The starting design is a 91-residue, four-helix minibinder that rests its second and third helices against a largely helical patch of its target, a DUF86 domain-containing protein from Pseudomonadota. All structures here are computed models of the pair, and all outcomes are predicted from them rather than measured.

Target sequence: MRADAKDAGHLWDMLESARETRQLLHGYTLGKLLADARTRRALERTLEVLGEAANRVSVPMREAQPRIPWAKIIGQRNVIAHGYAVIDHSRLYRTVTEDVPGLIAELEQIVKALETDPE

Starting binder sequence: MKKALKKALKLANEIIDNPDADDFRQSVIELIYDIAVIEVMGKTSDEFDYLFSLRRKIAAELEADGEDTVKKVVKLLKKARKVLEKLLAAQ

Folding the sequences together gives this model.
């Protein structure tokens, strides 16, 4: 596997952004999110940052980590960045509550492996 | 790619078959996301480029939210279905 020298930083950016989405929605129901415009804007931005960091991870690294749903993460960012009228906060809420915990676990393992046994 | 094309095609068919559904707008938004996933996979061709242009047109119609939005979106979805079928057959 050939990894871009900057991949570790991009993976760290993904992990940081993923953790931030969890912090933003701590204790939130969907109804509370829908009523809170400030938190909705912060969530949109944070998921956009997550997807941008994912987009910067090299293709070889993405292929080496097939459990991460790269196309879904990056595709969501593309919709958020270009289609504000079609942003669906129920979908974003589900992303954070259903998908992000597993993403964080995968990212933590990858980053740890890069720090202790780099290739 | 084949799996992503199948998913998008299935959803497009469901929307076209029941455009009066209460969840019409939500389903179209889900399709927009499914096509965005296909865009990230990085294949290019006249057919893929056309599909991606249809996604943008569908999003614009939802944004405009005019009186004829459902009819205009269904027309675009029928075009997207045809392209998705062609792309899937080529896999």
């Amino acid at each position: 596997m050939r990894a871009d020298a900057k991949d570790a930083g991009h993976l760290w950016d993904m992990l940081e952004s993923a953790r931030e989405t969890r912090q933003l929605l701590h204790g939130y129901t969907l109804g509370k999110l829908l009523a809170d415009a400030r938190t909705r804007r912060a969530l949109e931005r944070t998921l956009e940052v997550l997807g941008e960091a994912a987009n910067r991870v090299s293709v070889p690294m993405r292929e080496a980590q097939p459990r991460i749903p790269w196309a879904k993460i990056i595709g969501q960012r593309n919709v958020i960045a270009h289609g504000y009228a079609v942003i669906d906060h129920s979908r974003l809420y589900r992303t954070v509550t259903e998908d992000v915990p597993g993403l964080i676990a995968e990212l933590e393992q990858i980053v740890k492996a890069l720090e202790t046994d780099p290739e | 790619m084949k799996k992503a094309l199948k998913k998008a095609l299935k959803l497009a068919n469901e929307i076209i078959d029941n455009p009066d559904a209460d969840d019409f707008r939500q389903s179209v938004i889900e399709l927009i996301y499914d096509i965005a996933v296909i865009e990230v996979m990085g294949k290019t061709s006249d057919e893929f480029d056309y599909l991606f242009s249809l996604r943008r047109k569908i999003a614009a119609e939802l944004e405009a939210d005019g009186e004829d939005t459902v009819k205009k979106v269904v027309k675009l979805l029928k075009k997207a279905r045809k392209v998705l079928e062609k792309l899937l057959a080529a896999q």

Along binder helix 2, Ile29 packs against target Val86, Ile32 against Val79, and Tyr33 against Gln76, Val79 and Arg91. Binder Ala36 covers target Gly75, Val37 meets Ala71 and Lys72, and Val40 meets Ala71 and Ile74. Binder Glu30 forms salt bridges with target Arg91 and Arg94. From helix 3, Leu62 touches target Val86, while Glu63 lies against Ala85 and hydrogen-bonds to Tyr84. Every substitution is made in the binder, and each variant is built on and compared with the running best.

What happens when Glu30→Gln is paired with Leu62→Met?

Prediction: Affinity is computed to be lower, so the starting design stays. Glutamine lacks the charge that paired with target Arg91 and Arg94, and methionine is more flexible than the leucine beside target Val86. No reliable pose emerges, and neither substitution can be blamed alone.

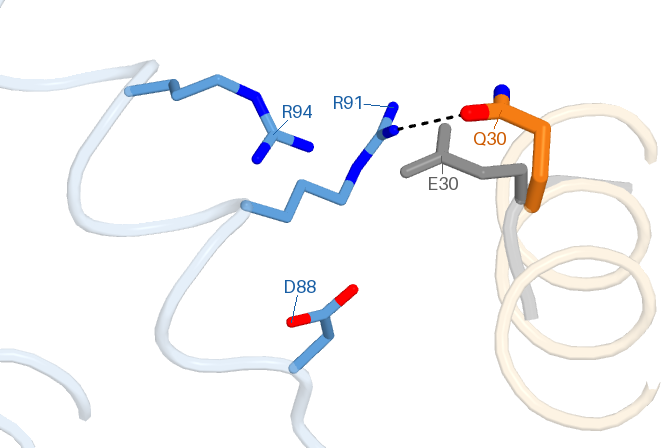
Glu30→Gln with target Asp88, Arg91 and Arg94, showing the old side chain in gray, the new in orange and target residues in blue. Each close-up shows one of several predicted models, with close polar atoms joined by dashes; the discussion ignores those that don't recur across predictions.

How does Arg25→Trp in helix 2 fare?

Prediction: The substitution is computed to be unfavorable and is dropped. Arginine only grazes target Ala85, yet the tryptophan variant cannot be placed with confidence. So faint a contact does little to explain the loss.

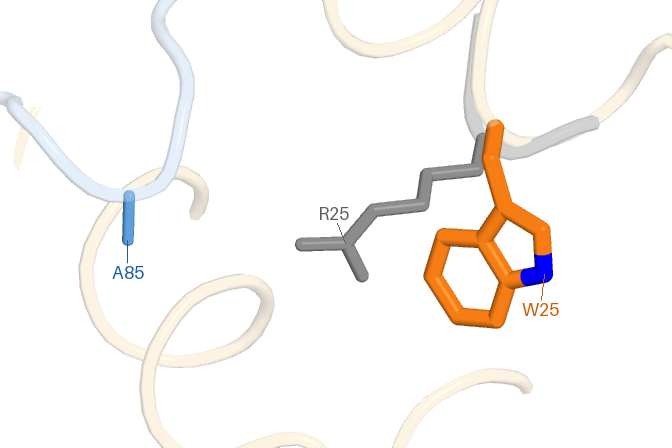
Arg25→Trp near target Ala85, with the variant laid onto the earlier design's pose.

What does Glu30→Asp do?

Prediction: Modelled affinity is higher, making this the running best. Aspartate keeps the salt bridge to target Arg91, gives up the one to Arg94, and sits near the like-charged Asp88. Those contacts look poorer, so they do not explain the gain; a shorter side chain may simply fit better here.

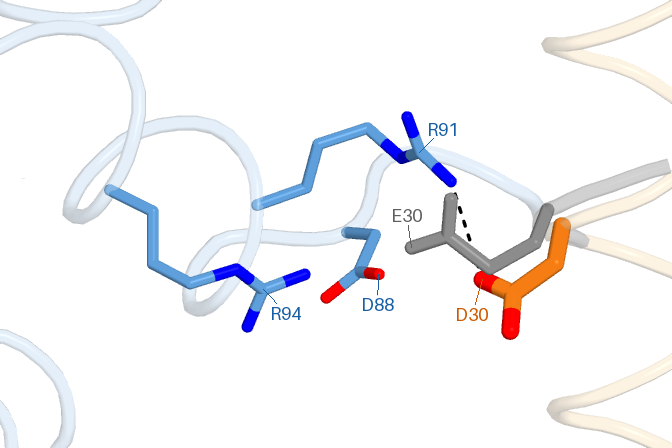
Glu30→Asp with target Asp88, Arg91 and Arg94.

What if Asp30→Asn then removes the charge?

Prediction: Computed affinity is about the same, and Asp30 stays. A hydrogen bond replaces the salt bridge to target Arg91, and the like-charge pairing with Asp88 disappears. Elsewhere, binder Tyr33 gains contact with target Asp88, while binder Arg25 loses a hydrogen bond to the target's Ala85 backbone. The tie suggests that length matters more than charge at position 30.

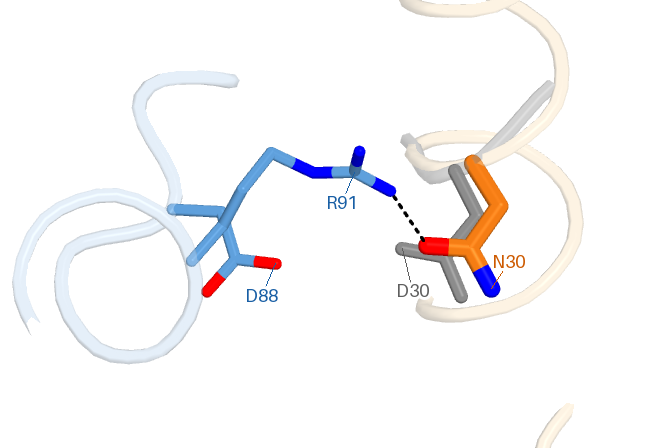
Asp30→Asn with target Asp88 and Arg91.

How do Tyr33→Trp, Ala36→Leu, Val37→Ile and Glu63→Gln act together?

Prediction: Expected affinity is far lower, and all four are discarded. The original residues touch target Gln76, Val79 and Arg91 (Tyr33), Gly75 (Ala36), Ala71 (Val37) and Ala85 (Glu63), whereas the variant has no dependable pose. Enlarging three side chains on one helical face may push the partners apart, though no single cause is isolated.

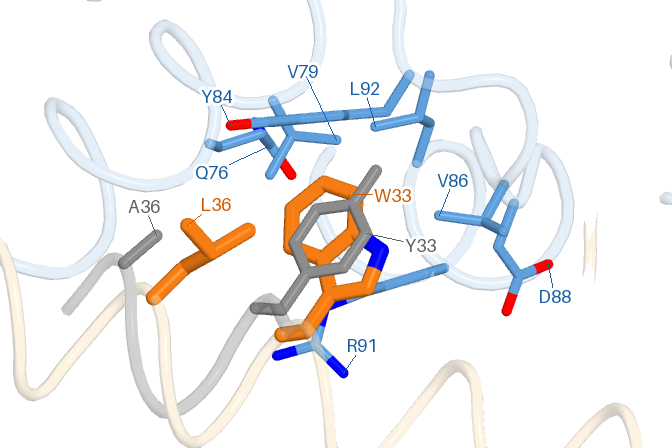
Tyr33→Trp and Ala36→Leu with target residues including Gln76, Val79, Val86 and Arg91.

What follows from Lys3→His, Ser45→Gly, Asp65→Asn and Ala80→Val?

Prediction: Modelled affinity hardly moves, and none is kept. These positions lie in helix 1, two loops and helix 4, without steady target contact before or after. The hydrogen bond from binder Arg25 to the target's Ala85 backbone is lost again, suggesting that it contributes little.

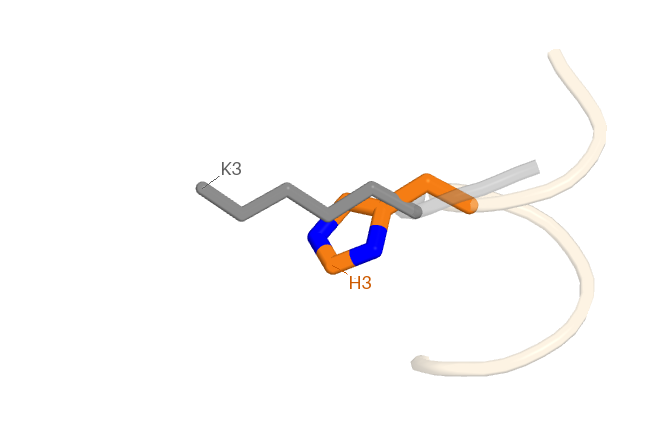
Lys3→His, with no target residue close enough to draw.

And Ala80→Val alone?

Prediction: It is computed to be roughly neutral and is left behind. Neither side chain engages the target from this helix 4 position.

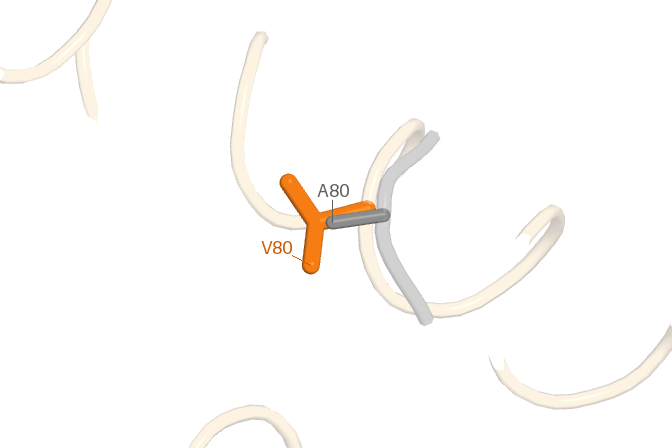
Ala80→Val, with no target residue within drawing range.

What is the effect of Leu9→Ile with Arg56→His?

Prediction: The pair is computed to be favorable and joins the running best. In helix 3, His56 packs against target His82, where arginine had no lasting contact. Position 9 in helix 1 remains out of contact. The new ring packing is a plausible cause, but it is not tested alone. The gain comes although binder Arg25 loses its bond to target Ala85 and binder Leu62 its contact with target Val86.

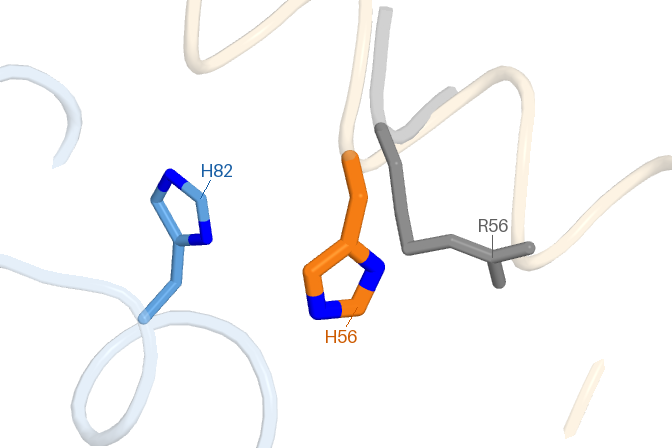
Arg56→His with target His82.

Where do Val37→Glu, Asp49→Ser, Glu67→Pro and Val70→Ala lead?

Prediction: Computed affinity is higher, and all four are carried forward. Only position 37 steadily touches the target, with glutamate meeting Ala71 and Lys72 as valine did. An acid may suit the neighborhood of that lysine, but no salt bridge is seen, and the substitutions in helix 3, a loop and helix 4 could also contribute.

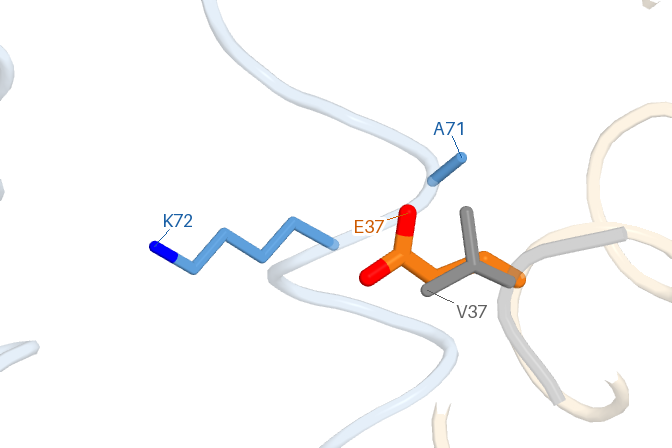
Val37→Glu with target Ala71 and Lys72.

What about Asp30→Glu, Met41→Ile, Ala60→Gly and Leu62→Glu?

Prediction: This set is computed to be strongly unfavorable and is dropped. Position 30 loses its salt bridge to target Arg91 and holds no steady contact. Leu62 is back against target Val86 in the running best, but glutamate only brushes that nonpolar side chain. Ile41 retains methionine's contact with target Ala71. Position 60 stays off the interface, though glycine could loosen helix 3. Several of these changes may share the blame.

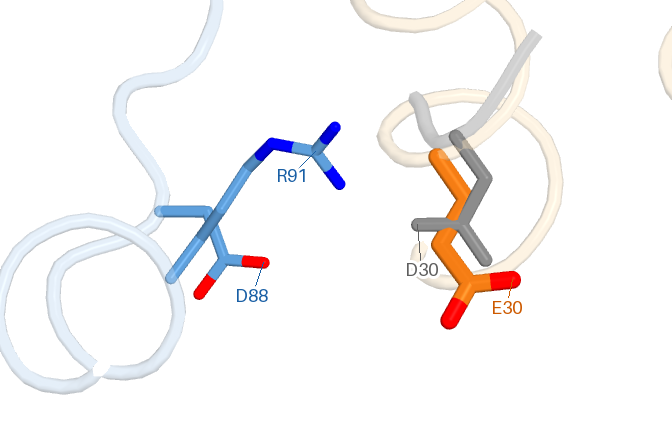
Asp30→Glu with target Asp88 and Arg91.

How does the binder respond to Ala36→Lys with Glu63→Asn?

Prediction: Modelled affinity is much lower, so the running best stands. Alanine lay against target Gly75 and glutamate against Ala85; the variant finds no convincing placement. Glycine lets a neighboring helix approach closely, probably leaving little room for lysine, although Asn63 may also carry a cost.

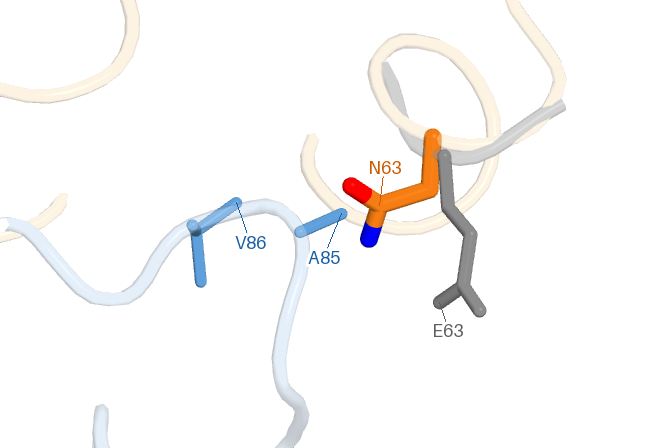
Glu63→Asn near target Ala85 and Val86, with the variant laid onto the earlier design's pose.

What does Val40→Phe do on its own?

Prediction: Expected affinity is far lower, and Val40 stays. Valine nestles against target Ala71 and Ile74, while phenylalanine leaves the binding pose uncertain. Both are hydrophobic, so size or shape is the likely problem.

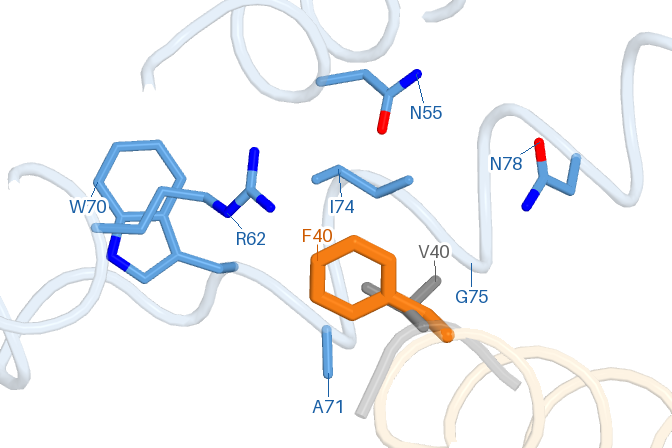
Val40→Phe with target residues including Trp70, Ala71, Ile74 and Gly75.

How does Arg55→Pro in helix 3 turn out?

Prediction: It is computed to be unfavorable and is not kept. Arginine skims target Asn78 and Val79, whereas proline packs against Tyr84. Proline cannot donate a backbone hydrogen bond, so strain in the helix may outweigh the new contact.

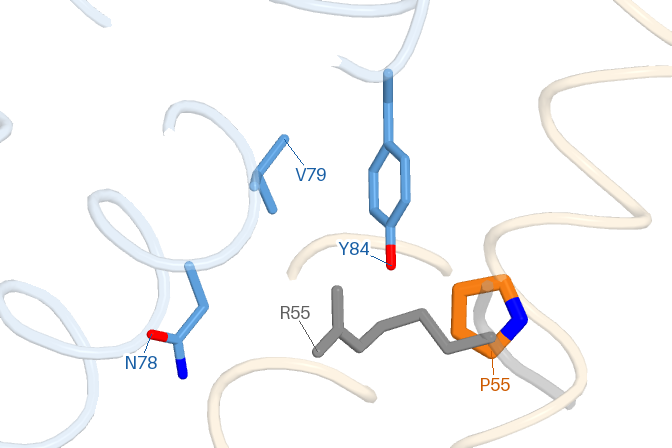
Arg55→Pro with target Asn78, Val79 and Tyr84.

What comes of Ala36→Asn with Val40→Tyr?

Prediction: Computed affinity is much lower, and both are discarded. Close packing against target Gly75, Ala71 and Ile74 gives way to an unreliable pose. Their separate effects are unknown, but crowding would fit every variant that enlarges position 36 or 40.

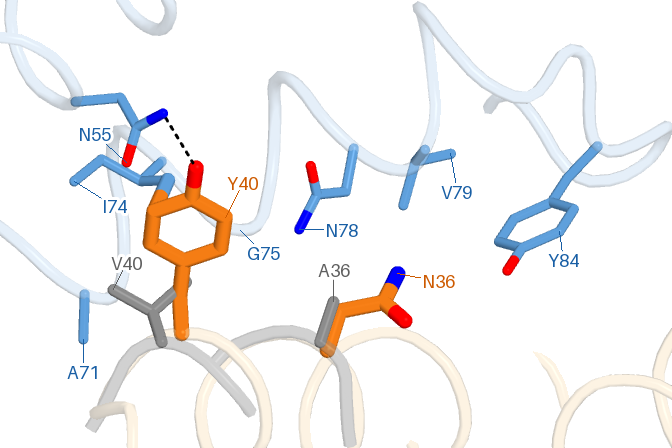
Val40→Tyr and Ala36→Asn with target residues including Ala71, Ile74, Gly75 and Asn78.

What happens with Met41→Phe?

Prediction: Modelled affinity is essentially unchanged, and Met41 stays. Both side chains touch target Ala71, suggesting that this helix 2 position has more room for a ring than position 40.

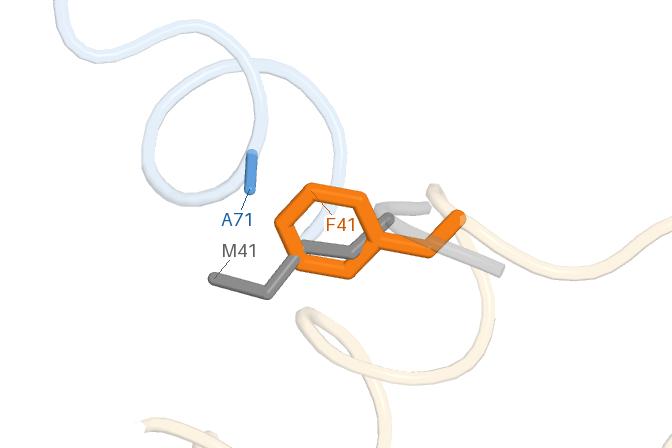
Met41→Phe with target Ala71.

How does Phe52→Gln in helix 3 fare?

Prediction: The substitution is computed to be favorable and enters the running best. Neither residue makes steady contact with the target, so the contacts leave this gain unexplained.

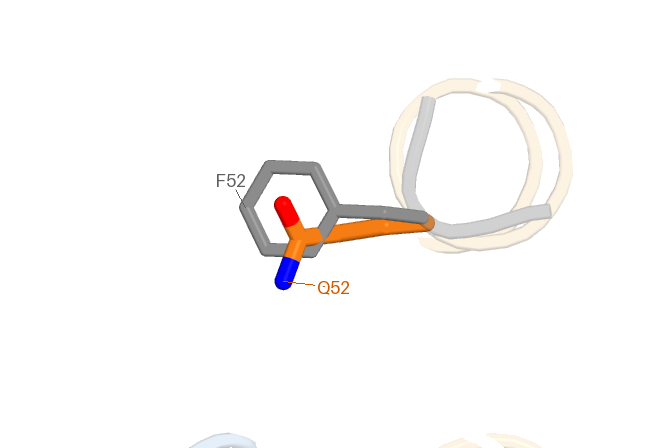
Phe52→Gln, with no target residue near enough to show.

The overall best design carries Leu9→Ile, Glu30→Asp, Val37→Glu, Asp49→Ser, Phe52→Gln, Arg56→His, Glu67→Pro and Val70→Ala. Its predicted affinity is far higher than that of the starting design, and its interface is modelled with confidence.

Final binder sequence: MKKALKKAIKLANEIIDNPDADDFRQSVIDLIYDIAEIEVMGKTSDEFSYLQSLRHKIAAELEADGPDTAKKVVKLLKKARKVLEKLLAAQ

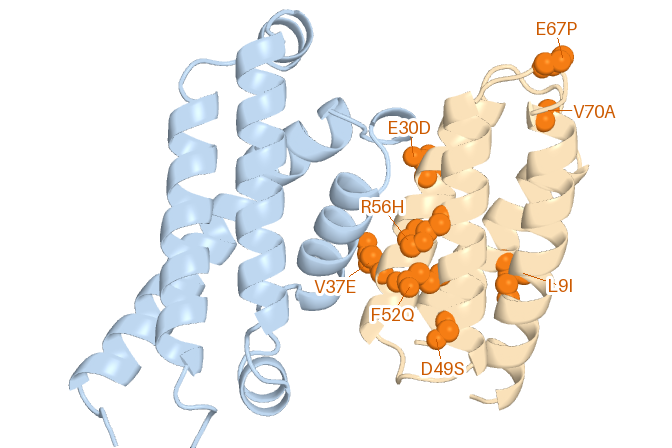
The whole final complex, with the target pale blue, the binder pale orange and side chains that differ from the start as orange spheres.

Against this target, the predictions favor a close-fitting, largely nonpolar face on binder helix 2. Ile29 and Ile32 cover the patch formed by target Val79 and Val86. Tyr33 lies against target Gln76, Val79, Asp88 and Arg91 and hydrogen-bonds to the backbone of Val86 and Asp88, while binder Gln26 also bonds to Asp88. Small side chains, Ala36 and Val40, suit the surface at target Gly75, Ala71 and Ile74. Binder position 30 does best with a short polar residue, aspartate or asparagine, facing target Arg91. Position 37 accepts glutamate, and position 41 methionine or phenylalanine. Helix 3 adds His56 against target His82, nonpolar Ala59 and Leu62 against Val86, and Glu63 against Ala85, with glutamine preferred to phenylalanine at binder position 52.

The predictions argue against an aromatic ring at binder position 40, tryptophan at 25 and proline at 55. Larger residues at 36 and a charge at 62 also look risky, though that evidence comes only from combined substitutions.